This study concerns a minibinder of 63 residues set against a phosphotransferase, an enzyme that moves phosphate groups.

Target sequence: MSVDVSVYAHAALSCYQAHYAQKAQLVQEIAGFYGHAVILTGAAGDVVIKFGWQPGRSAHEIAGLTRLQAHTKLAMPQVLLQQQIVVAGKALELLMLKRLPGIAPWDVAKPWRHPLQTAQQVVDVLLGWHAVTDPRGFELPDGRFATDFLTAFEAWTLPLHQYVQSEASPFTLPQKRAFALLWQERTRLLAPLAGMSSSLVHDDPHAGNFLFDAHSGELLAALDPCDVAFRHREQDIFHLADVAPELNLLETYLQHYAAPEGFAARRWFFSLWDDAKHSRNLAWYDEAWFNAKFANLVSADKCFAEFGGIIACSQGDDCA

Starting binder sequence: MNLSEPFSFGFMNLRQAVSYLKKRIEDIRKKGDDERSREQVRRARKMLKRVKDRMKENGVKVD

This is the structural model for those sequences.
């Protein structure tokens, strides 16, 4: 009987054997865009072995785990091993993490047993991280700081703006025009945030990066902090509506954060730039994906109202 | 599993991406067969092939 497992599953099983002098059994493989994850069980303990395509991502995750764990009692993965490895002639980064208990939010029994309690548990973790600030202000891509948020935002986002506008990008002409207005309006949209302190952000805190008890829904762990930095907390919290919307995570957070005027638009502003980042990094693109977020932005800010018609014209039909 | 509005491409696994793109192609074809719809299908199929090729490179079964 043949077992159809990846070369990464074989490498992970060998890595476990070498590290523990014990055999492991394969539980699951998860083929992702940024890497490949292998879940193993064994007498020496259960692990997640991550193979990363992008040089430096394992170091960023290790640093992120260290920084965030310092400011929470919530369990986060323990790093057991980091190394360079060759798999099928390809040099990759390997990260071995202790497997934590819990399941993804889409696997929790519905309805949630204690949805308000679960939502507050997630929000409390984020509030704890976001209370950590740096007197130097906001991190820049080169590791320096800017005291002004707009300056830091521009340093991170100008390359994304340039990517979207390039002929090499997959965006339609109407989408490029919508992103151009989004960039132009950054000063106005971000002005209400002026003078606010930086926060330690997870940078991807949707509910899918948390683990929950299968029956009670109790929050058990946080995962995958690959891009932790001192940024604005609103660059974290837009993610809170993306997974498990029935928990009302964003609404729960906003009970504790008096968002400056314009939050309804800024959440989509930040979300669209985050999607542009992933499009640049992964060459991922779906026209309807971006159009759905632009529709939400149009609903939230009258400055963008004209792009509803322009997005529709991207279909090649009659344009008014 | 909610695939309607994933906001991080790194967390949608490749099998989920295949399912999403197949659904996208079907939805576009239901709208019509004009030049724009055909271009959208071509782009979605190109992305679908890229995802399947990635699965094949990683030795993951492509259904």
């Amino acid at each position: 009987m043949s077992v159809d497992v990846s070369v990464y599953a074989h490498a992970a099983l060998s890595c476990y054997q070498a590290h523990y002098a014990q055999k492991a059994q394969l539980v699951q493989e998860i083929a992702g865009f940024y890497g490949h994850a292998v879940i193993l069980t064994g007498a020496a303990g259960d692990v997640v072995i991550k193979f990363g395509w992008q040089p430096g991502r394992s170091a960023h995750e290790i640093a992120g785990l260290t920084r965030l764990q310092a400011h929470t009692k919530l369990a986060m993965p323990q790093v057991l091993l980091q190394q360079q490895i060759v798999v099928a002639g390809k040099a990759l980064e390997l990260l071995m993490l202790k497997r934590l208990p819990g399941i993804a939010p889409w696997d929790v029994a519905k309805p949630w047993r204690h949805p308000l309690q679960t939502a507050q548990q997630v929000v409390d973790v984020l509030l704890g991280w976001h209370a950590v600030t740096d007197p130097r202000g906001f991190e820049l891509p080169d590791g320096r700081f800017a005291t002004d948020f707009l300056t830091a935002f521009e340093a991170w986002t100008l390359p994304l703006h340039q990517y979207v506008q390039s002929e090499a990008s997959p965006f339609t002409l109407p989408q490029k025009r919508a992103f151009a207005l989004l960039w132009q309006e950054r000063t106005r949209l971000l002005a209400p945030l002026a003078g606010m302190s930086s926060s330690l952000v997870h940078d991807d805190p949707h509910a899918g990066n948390f683990l929950f008890d299968a029956h009670s829904g109790e929050l058990l762990a946080a995962l995958d902090p690959c891009d932790v930095a001192f940024r604005h907390r609103e660059q974290d919290i837009f993610h809170l509506a993306d997974v498990a919307p029935e928990l009302n995570l964003l609404e729960t957070y906003l009970q504790h954060y008096a968002a400056p005027e314009g939050f309804a638009a800024r959440r989509w502003f930040f979300s669209l730039w985050d999607d542009a980042k992933h499009s640049r990094n992964l060459a991922w693109y779906d026209e309807a994906w971006f159009n759905a977020k632009f529709a939400n932005l149009v609903s939230a800010d009258k400055c963008f109202a004209e792009f509803g018609g322009i997005i529709a014209c991207s279909q090649g039909d009659d344009c008014a | 599993m909610n695939l309607s509005e994933p906001f991080s491409f790194g967390f949608m696994n490749l099998r989920q991406a295949v399912s999403y793109l197949k659904k996208r192609i079907e939805d576009i074809r239901k709208k019509g067969d004009d030049e724009r719809s055909r271009e959208q299908v071509r782009r979605a199929r190109k992305m679908l092939k890229r995802v399947k090729d990635r699965m094949k490179e990683n030795g993951v079964k492509v259904d």

The starting design has a flexible N-terminal loop, two helices joined by a short turn, and a short C-terminal tail. Phe9 and Met12 in the loop lie against a greasy, aromatic patch of the target that includes Trp284 and Trp289. On helix 1, Leu14 sits over the target's Ala31, Gly32 and Phe33, while Tyr20 and Arg24 reach the acidic Asp286. On helix 2, Met47 meets Ala283 and Trp284, and Asn58 lies near Tyr8 and Trp53. Val60, in the tail, rests on Ala31.

All structures and outcomes here are computed: each result is a predicted shift in binding, and nothing has been measured. Each variant is built on the current lead, which at first is the starting design. Edited positions always belong to the binder.

## Variant 1: positions 14, 24 and 60

What happens when Leu14→Met/Arg24→Asp/Val60→Tyr changes both helix 1 and the tail? The modelled interaction gets weaker, and the current lead stays. Before the edits, Leu14 covers the target's Ala31, Gly32 and Phe33, Arg24 forms a salt bridge with Asp286, and Val60 touches Ala31. The new placement is too uncertain for contacts to be read. One likely factor is charge: Asp24 would face the target's Asp286 with like charge. The three effects cannot be separated.

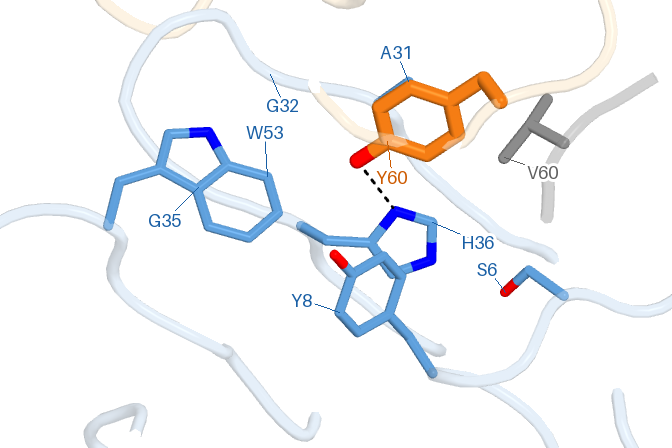
Close-up of Val60→Tyr, old side chain gray, new one orange and target residues blue, including Tyr8, Ala31 and Trp53. Each close-up shows one of several predicted models, with close polar atoms joined by dashes; the description keeps to bonds found in a majority of the models.

## Variant 2: positions 10 and 11

Does Gly10→Leu/Phe11→Ile, in the N-terminal loop, help or hurt? Neither, to any clear degree: the predicted strength is about level, so the lead is kept. Gly10 has no steady partner, whereas Leu10 reaches the target's His278. Phe11 rests on His206; Ile11 touches Trp106, His206 and Val243. The binder also shifts. More contacts do not bring a predicted gain here, and the contacts do not explain why.

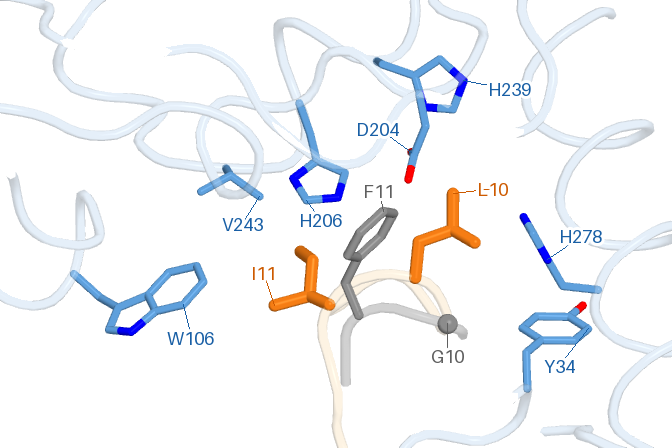
Close-up of Phe11→Ile and Gly10→Leu, with target residues including Trp106, His206, Val243 and His278.

## Variant 3: positions 10, 54 and 56

What if Gly10→Leu returns, now joined by two helix 2 edits, as Gly10→Leu/Arg54→Phe/Lys56→Arg? This time the modelled interaction gets stronger, and all three edits carry forward. Leu10 lies on the target's His278 and Trp284. Arg54 only grazes Phe33 and Trp53, while Phe54 settles on Trp53 and Ala283. Residue 56 has no steady contact before or after. The binder shifts, and Met12 gives up Trp284 and Trp289. An aromatic ring probably suits Trp53 better than a charged chain, but the gain belongs to the set.

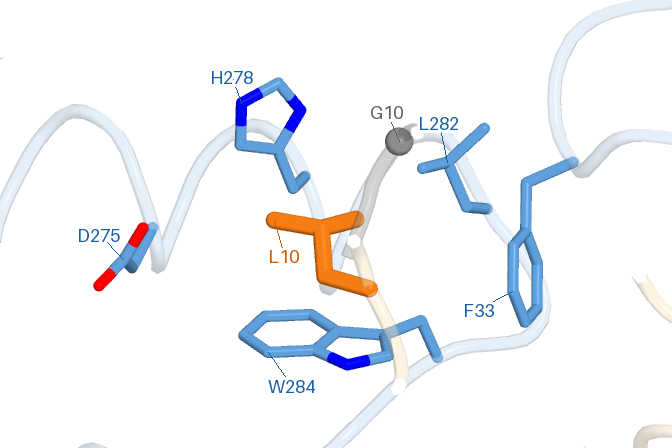
Close-up of Gly10→Leu, the old binder laid onto the new pose, with target residues including Phe33, His278 and Trp284.

## Variant 4: position 47

Met47 sits on helix 2, facing the target's Trp284 and Tyr285. Would a ring serve better, as in Met47→Tyr? The prediction says no: binding is expected to weaken, and the lead is unchanged. Tyr47 still meets Tyr285 but loses Trp284, and Phe9 loses its contact with Asp286. As this is a single edit, the drop is its own. Plausibly, the bulkier, stiffer ring fits this spot less well than flexible methionine.

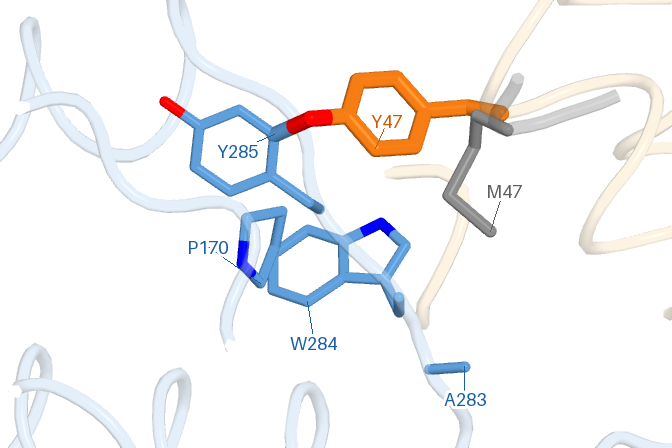
Close-up of Met47→Tyr, with target residues Pro170, Ala283, Trp284 and Tyr285.

## Variant 5: positions 37 and 59

Can two small polar edits, Ser37→Asn/Gly59→Ser, matter at the start of helix 2 and in the tail? Together they do: the modelled interaction gets stronger, and both join the lead. Residue 37 has no steady target contact in either form. Gly59 lightly touches the target's Val7 and Tyr8, and Ser59 adds a light touch on Ala88. Elsewhere, Arg43 now lies against Glu287. These changes are modest, and they do not show which edit matters.

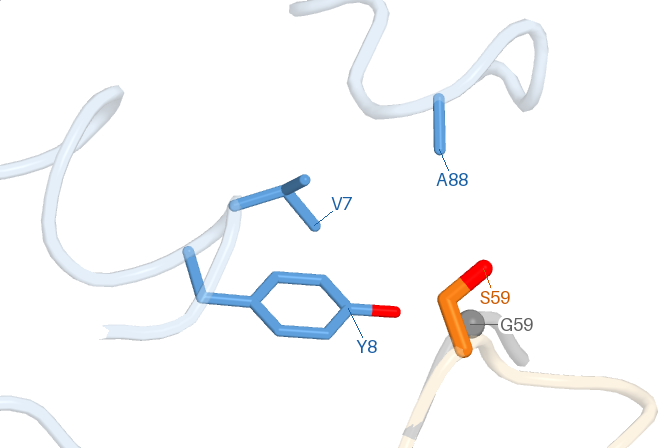
Close-up of Gly59→Ser, with target residues Val7, Tyr8 and Ala88.

## Variant 6: positions 7, 9 and 60

How does the lead respond to Phe7→Gln/Phe9→Met/Val60→Ile, two loop edits and one in the tail? Hardly at all; predicted binding is about the same, and none of the edits is kept. Residue 7 only brushes the target's Trp289 in both forms. Phe9 spans Phe33, Trp284, Tyr285 and Asp286, while Met9 keeps just Trp284. Ile60 holds Val60's contacts with Ala31 and Trp53. Met47 regains Trp284, but Arg50 loses hydrogen bonds to the backbone of Ser279 and Leu282, so gains and losses may offset.

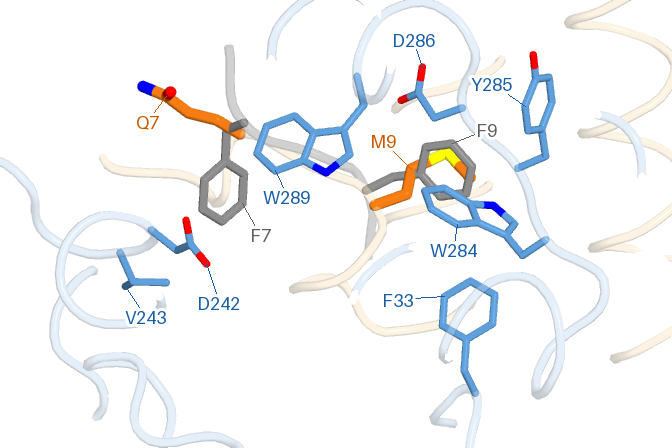
Close-up of Phe9→Met and Phe7→Gln, with target residues including Phe33, Trp284, Asp286 and Trp289.

## Variant 7: positions 9, 40 and 60

Suppose Phe7 stays and helix 2 changes instead: Phe9→Met/Gln40→Ser/Val60→Ile. Is the result different? Yes, the modelled interaction gets stronger, and the three edits become part of the lead. Met9 now holds both Phe33 and Trp284 of the target. Gln40 grazes Cys319; Ser40 grazes Glu287 and Ser314. Ile60 again keeps Ala31 and Trp53. Tyr20 gains a hydrogen bond to Asp286, and Arg36 reaches Cys313. The slimmer Met9 may leave room for this arrangement, though the edits are not tested apart.

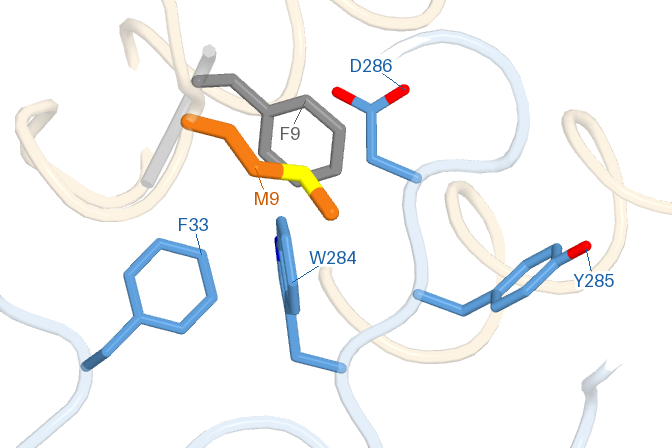
Close-up of Phe9→Met, with target residues Phe33, Trp284, Tyr285 and Asp286.

## Variant 8: positions 4, 54 and 58

What follows from Ser4→Thr/Phe54→Lys/Asn58→His, one loop edit and two on helix 2? A large predicted loss, so the lead stands. Residue 4 has no steady contact either way. Phe54 lies on the target's Trp53, but Lys54 only skims Phe33. Asn58 and His58 both keep a backbone hydrogen bond to Tyr8 and contact with Trp53, yet His58 loses the hydrogen bond to Lys90. Swapping a greasy ring for a charged chain beside Trp53 is a likely contributor.

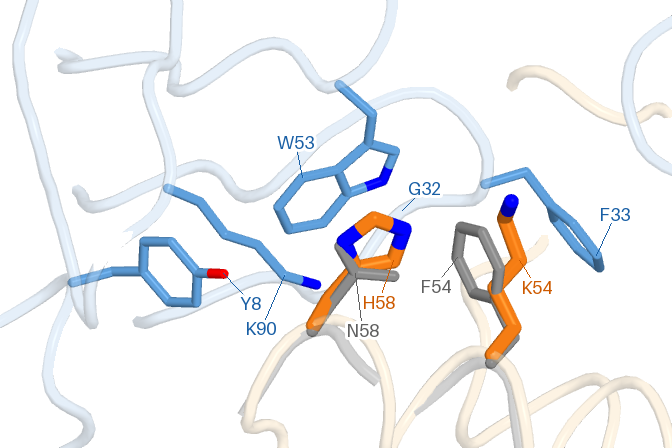
Close-up of Asn58→His and Phe54→Lys, with target residues including Tyr8, Trp53 and Lys90.

## Variant 9: positions 10 and 57

Is Leu10→Met/Glu57→Lys, in the loop and late in helix 2, an improvement? The prediction barely moves, and the lead remains. Leu10 covers the target's Phe33, His278 and Trp284; Met10 keeps His278 but trades the others for Tyr34 and Asp204. Lys57 makes a backbone hydrogen bond to Lys90, which Glu57 merely grazes. Both side chains at position 10 are greasy and flexible, which may be why the exchange is tolerated.

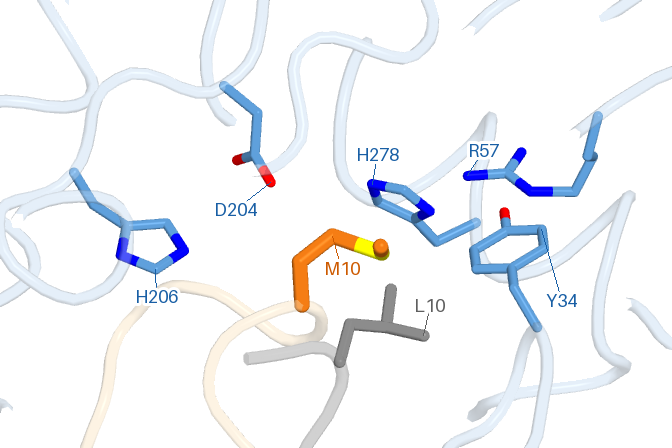
Close-up of Leu10→Met, the old binder laid onto the new pose, with target residues including Tyr34, Asp204 and His278.

## Variant 10: positions 9, 14 and 50

How well does the interface take Met9→Arg/Leu14→Phe/Arg50→Met, spread over the loop and both helices? Badly: the modelled interaction gets far weaker, and the lead is retained. Met9 lies on the target's Phe33 and Trp284, while Arg9 has no steady contact. Phe14 keeps all of Leu14's listed contacts. Met50 still touches Ala283 but loses Arg50's hydrogen bond to its backbone. A charged chain probably suits the greasy patch under position 9 poorly, though the loss is shared.

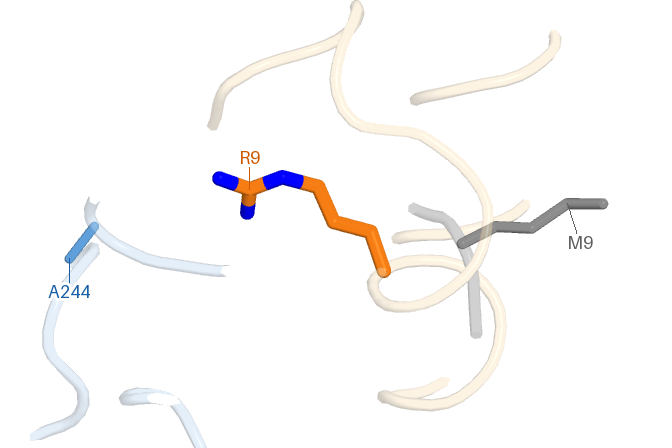
Close-up of Met9→Arg, the old binder laid onto the new pose, with target residue Ala244.

## Variant 11: position 9

If charge is one extreme at position 9, what about a large aromatic, Met9→Trp? Predicted binding weakens here too, and Met9 stays in the lead. Trp9 keeps the target's Trp284 but loses Phe33. The binder shifts, Arg36 leaves Cys313, and Arg50 loses its hydrogen bond to the backbone of Ala283. With nothing else edited, the loss can be assigned to tryptophan, whose bulk may disturb the surrounding fit.

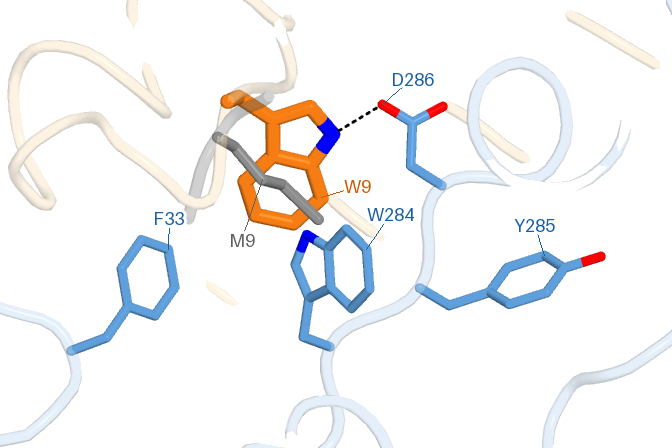
Close-up of Met9→Trp, with target residues Phe33, Trp284, Tyr285 and Asp286.

## Variant 12: positions 14 and 43

Leu14 is on helix 1 and Arg43 on helix 2. What does Leu14→Met/Arg43→Tyr do? It makes the modelled interaction weaker, leaving the lead in place. Met14 preserves every listed contact of Leu14 with the target's Ala31, Gly32 and Phe33. Arg43 has a salt bridge with Glu287 and touches Thr172; Tyr43 still lies on Glu287, without the salt bridge. Losing that charge pairing is the clearest candidate, but Met14 may contribute.

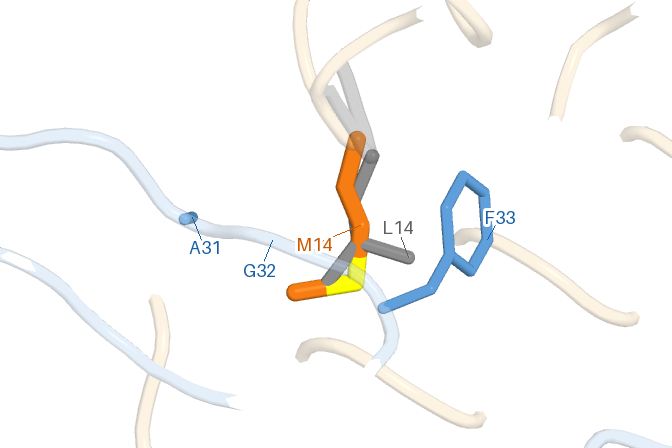
Close-up of Leu14→Met, with target residues Ala31, Gly32 and Phe33.

## Variant 13: position 13

Asn13 lies in the loop just before helix 1. Does trimming it, Asn13→Ser, change anything? It does: the modelled interaction gets stronger, and Ser13 enters the lead. Both residues only skim the target's Ile30 and Ala31, so the contacts do not account for the gain. It does belong to this edit, since no other was made.

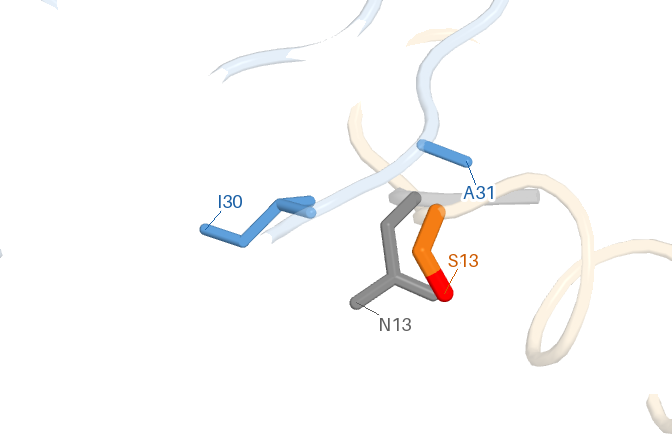
Close-up of Asn13→Ser, with target residues Ile30 and Ala31.

## Variant 14: positions 7, 15 and 58

What is the net effect of Phe7→Gln/Arg15→Pro/Asn58→Tyr, in the loop and on both helices? Close to none, so the lead is not replaced. Phe7 rests on the target's Trp106; Gln7 only brushes Val243 and Trp289, while Leu3 takes over Trp106. Pro15 adds a faint touch on Ala31. Tyr58 keeps the backbone hydrogen bond to Tyr8 and lies on Trp53 and Lys90, replacing Asn58's hydrogen bond to Lys90 with packing. Such replacements may balance the losses.

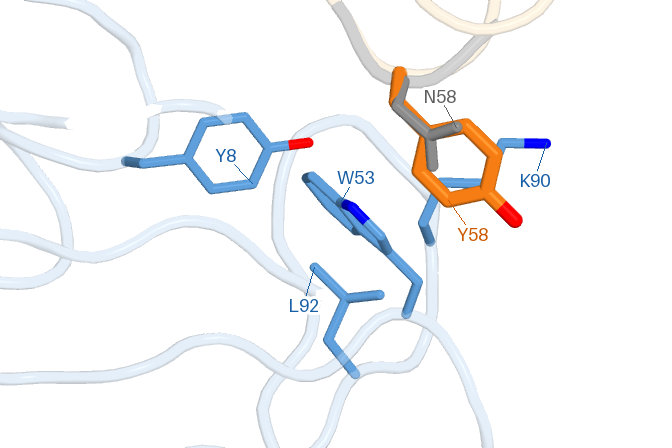
Close-up of Asn58→Tyr, with target residues Tyr8, Trp53, Lys90 and Leu92.

## Variant 15: positions 5, 43 and 47

Can helix 2 accept greasier side chains in Glu5→Tyr/Arg43→Met/Met47→Phe, with a loop edit alongside? Not according to the model, which expects much weaker binding; the lead holds. Residue 5 has no steady contact in either form. Met43 touches the target's Pro170 and Tyr285 but cannot form Arg43's salt bridge with Glu287. Phe47 gains Phe33 and loses Tyr285. The missing charge pairing is a reasonable suspect, not a proven cause.

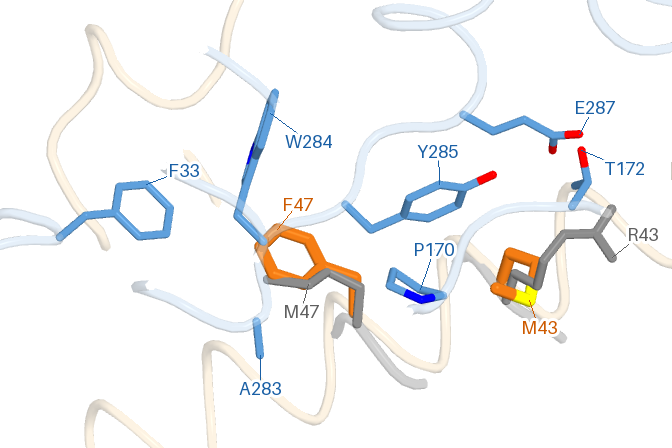
Close-up of Met47→Phe and Arg43→Met, with target residues including Phe33, Thr172, Trp284 and Glu287.

## What this target wants from a binder

The overall best is the lead carrying Ser13, and its predicted binding is far stronger than that of the starting design.

Final binder sequence: MNLSEPFSMLFMSLRQAVSYLKKRIEDIRKKGDDERNRESVRRARKMLKRVKDFMRENSIKVD

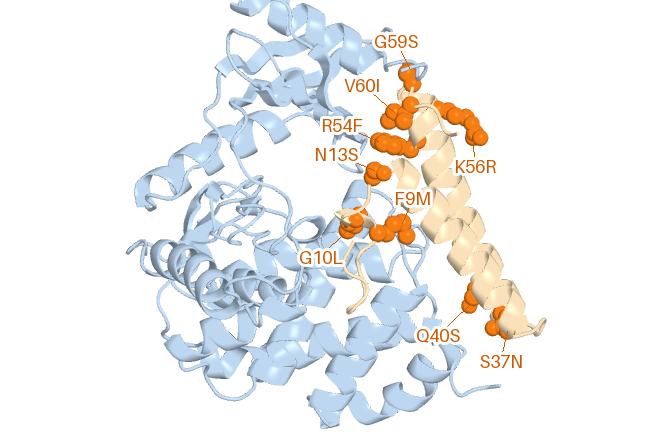
The whole final complex, target pale blue and binder pale orange, with side chains that differ from the start shown as orange spheres.

The predictions favor flexible, greasy side chains over the target's Phe33 and Trp284. At position 9, methionine is preferred to tryptophan, and arginine appears in a much weaker set. At position 47, methionine beats tyrosine, and phenylalanine also arrives with a loss, though in company. Position 10 accepts leucine or methionine.

Near Trp53, phenylalanine at position 54 is favored over charged arginine or lysine, though always alongside other edits. Isoleucine at position 60 keeps the tail on Ala31 and Trp53. Position 58 seems more forgiving: tyrosine goes with little change, histidine with a large loss in a mixed set.

Polar partners matter too. Arginine at 43 pairs with Glu287, and both replacements that lack this charge come with weaker predictions. Tyr20 and Arg50 offer hydrogen bonds to Asp286 and the backbone of Ala283. Leucine at 14 is the safer choice, since every set replacing it weakens, even when its contacts survive.

The predictions advise against charge on the greasy patch, oversized rings at 9 and 47, and losing the pairing with Glu287. They also counsel humility: Ser13 helps without any visible new contact, so counting contacts alone is not enough.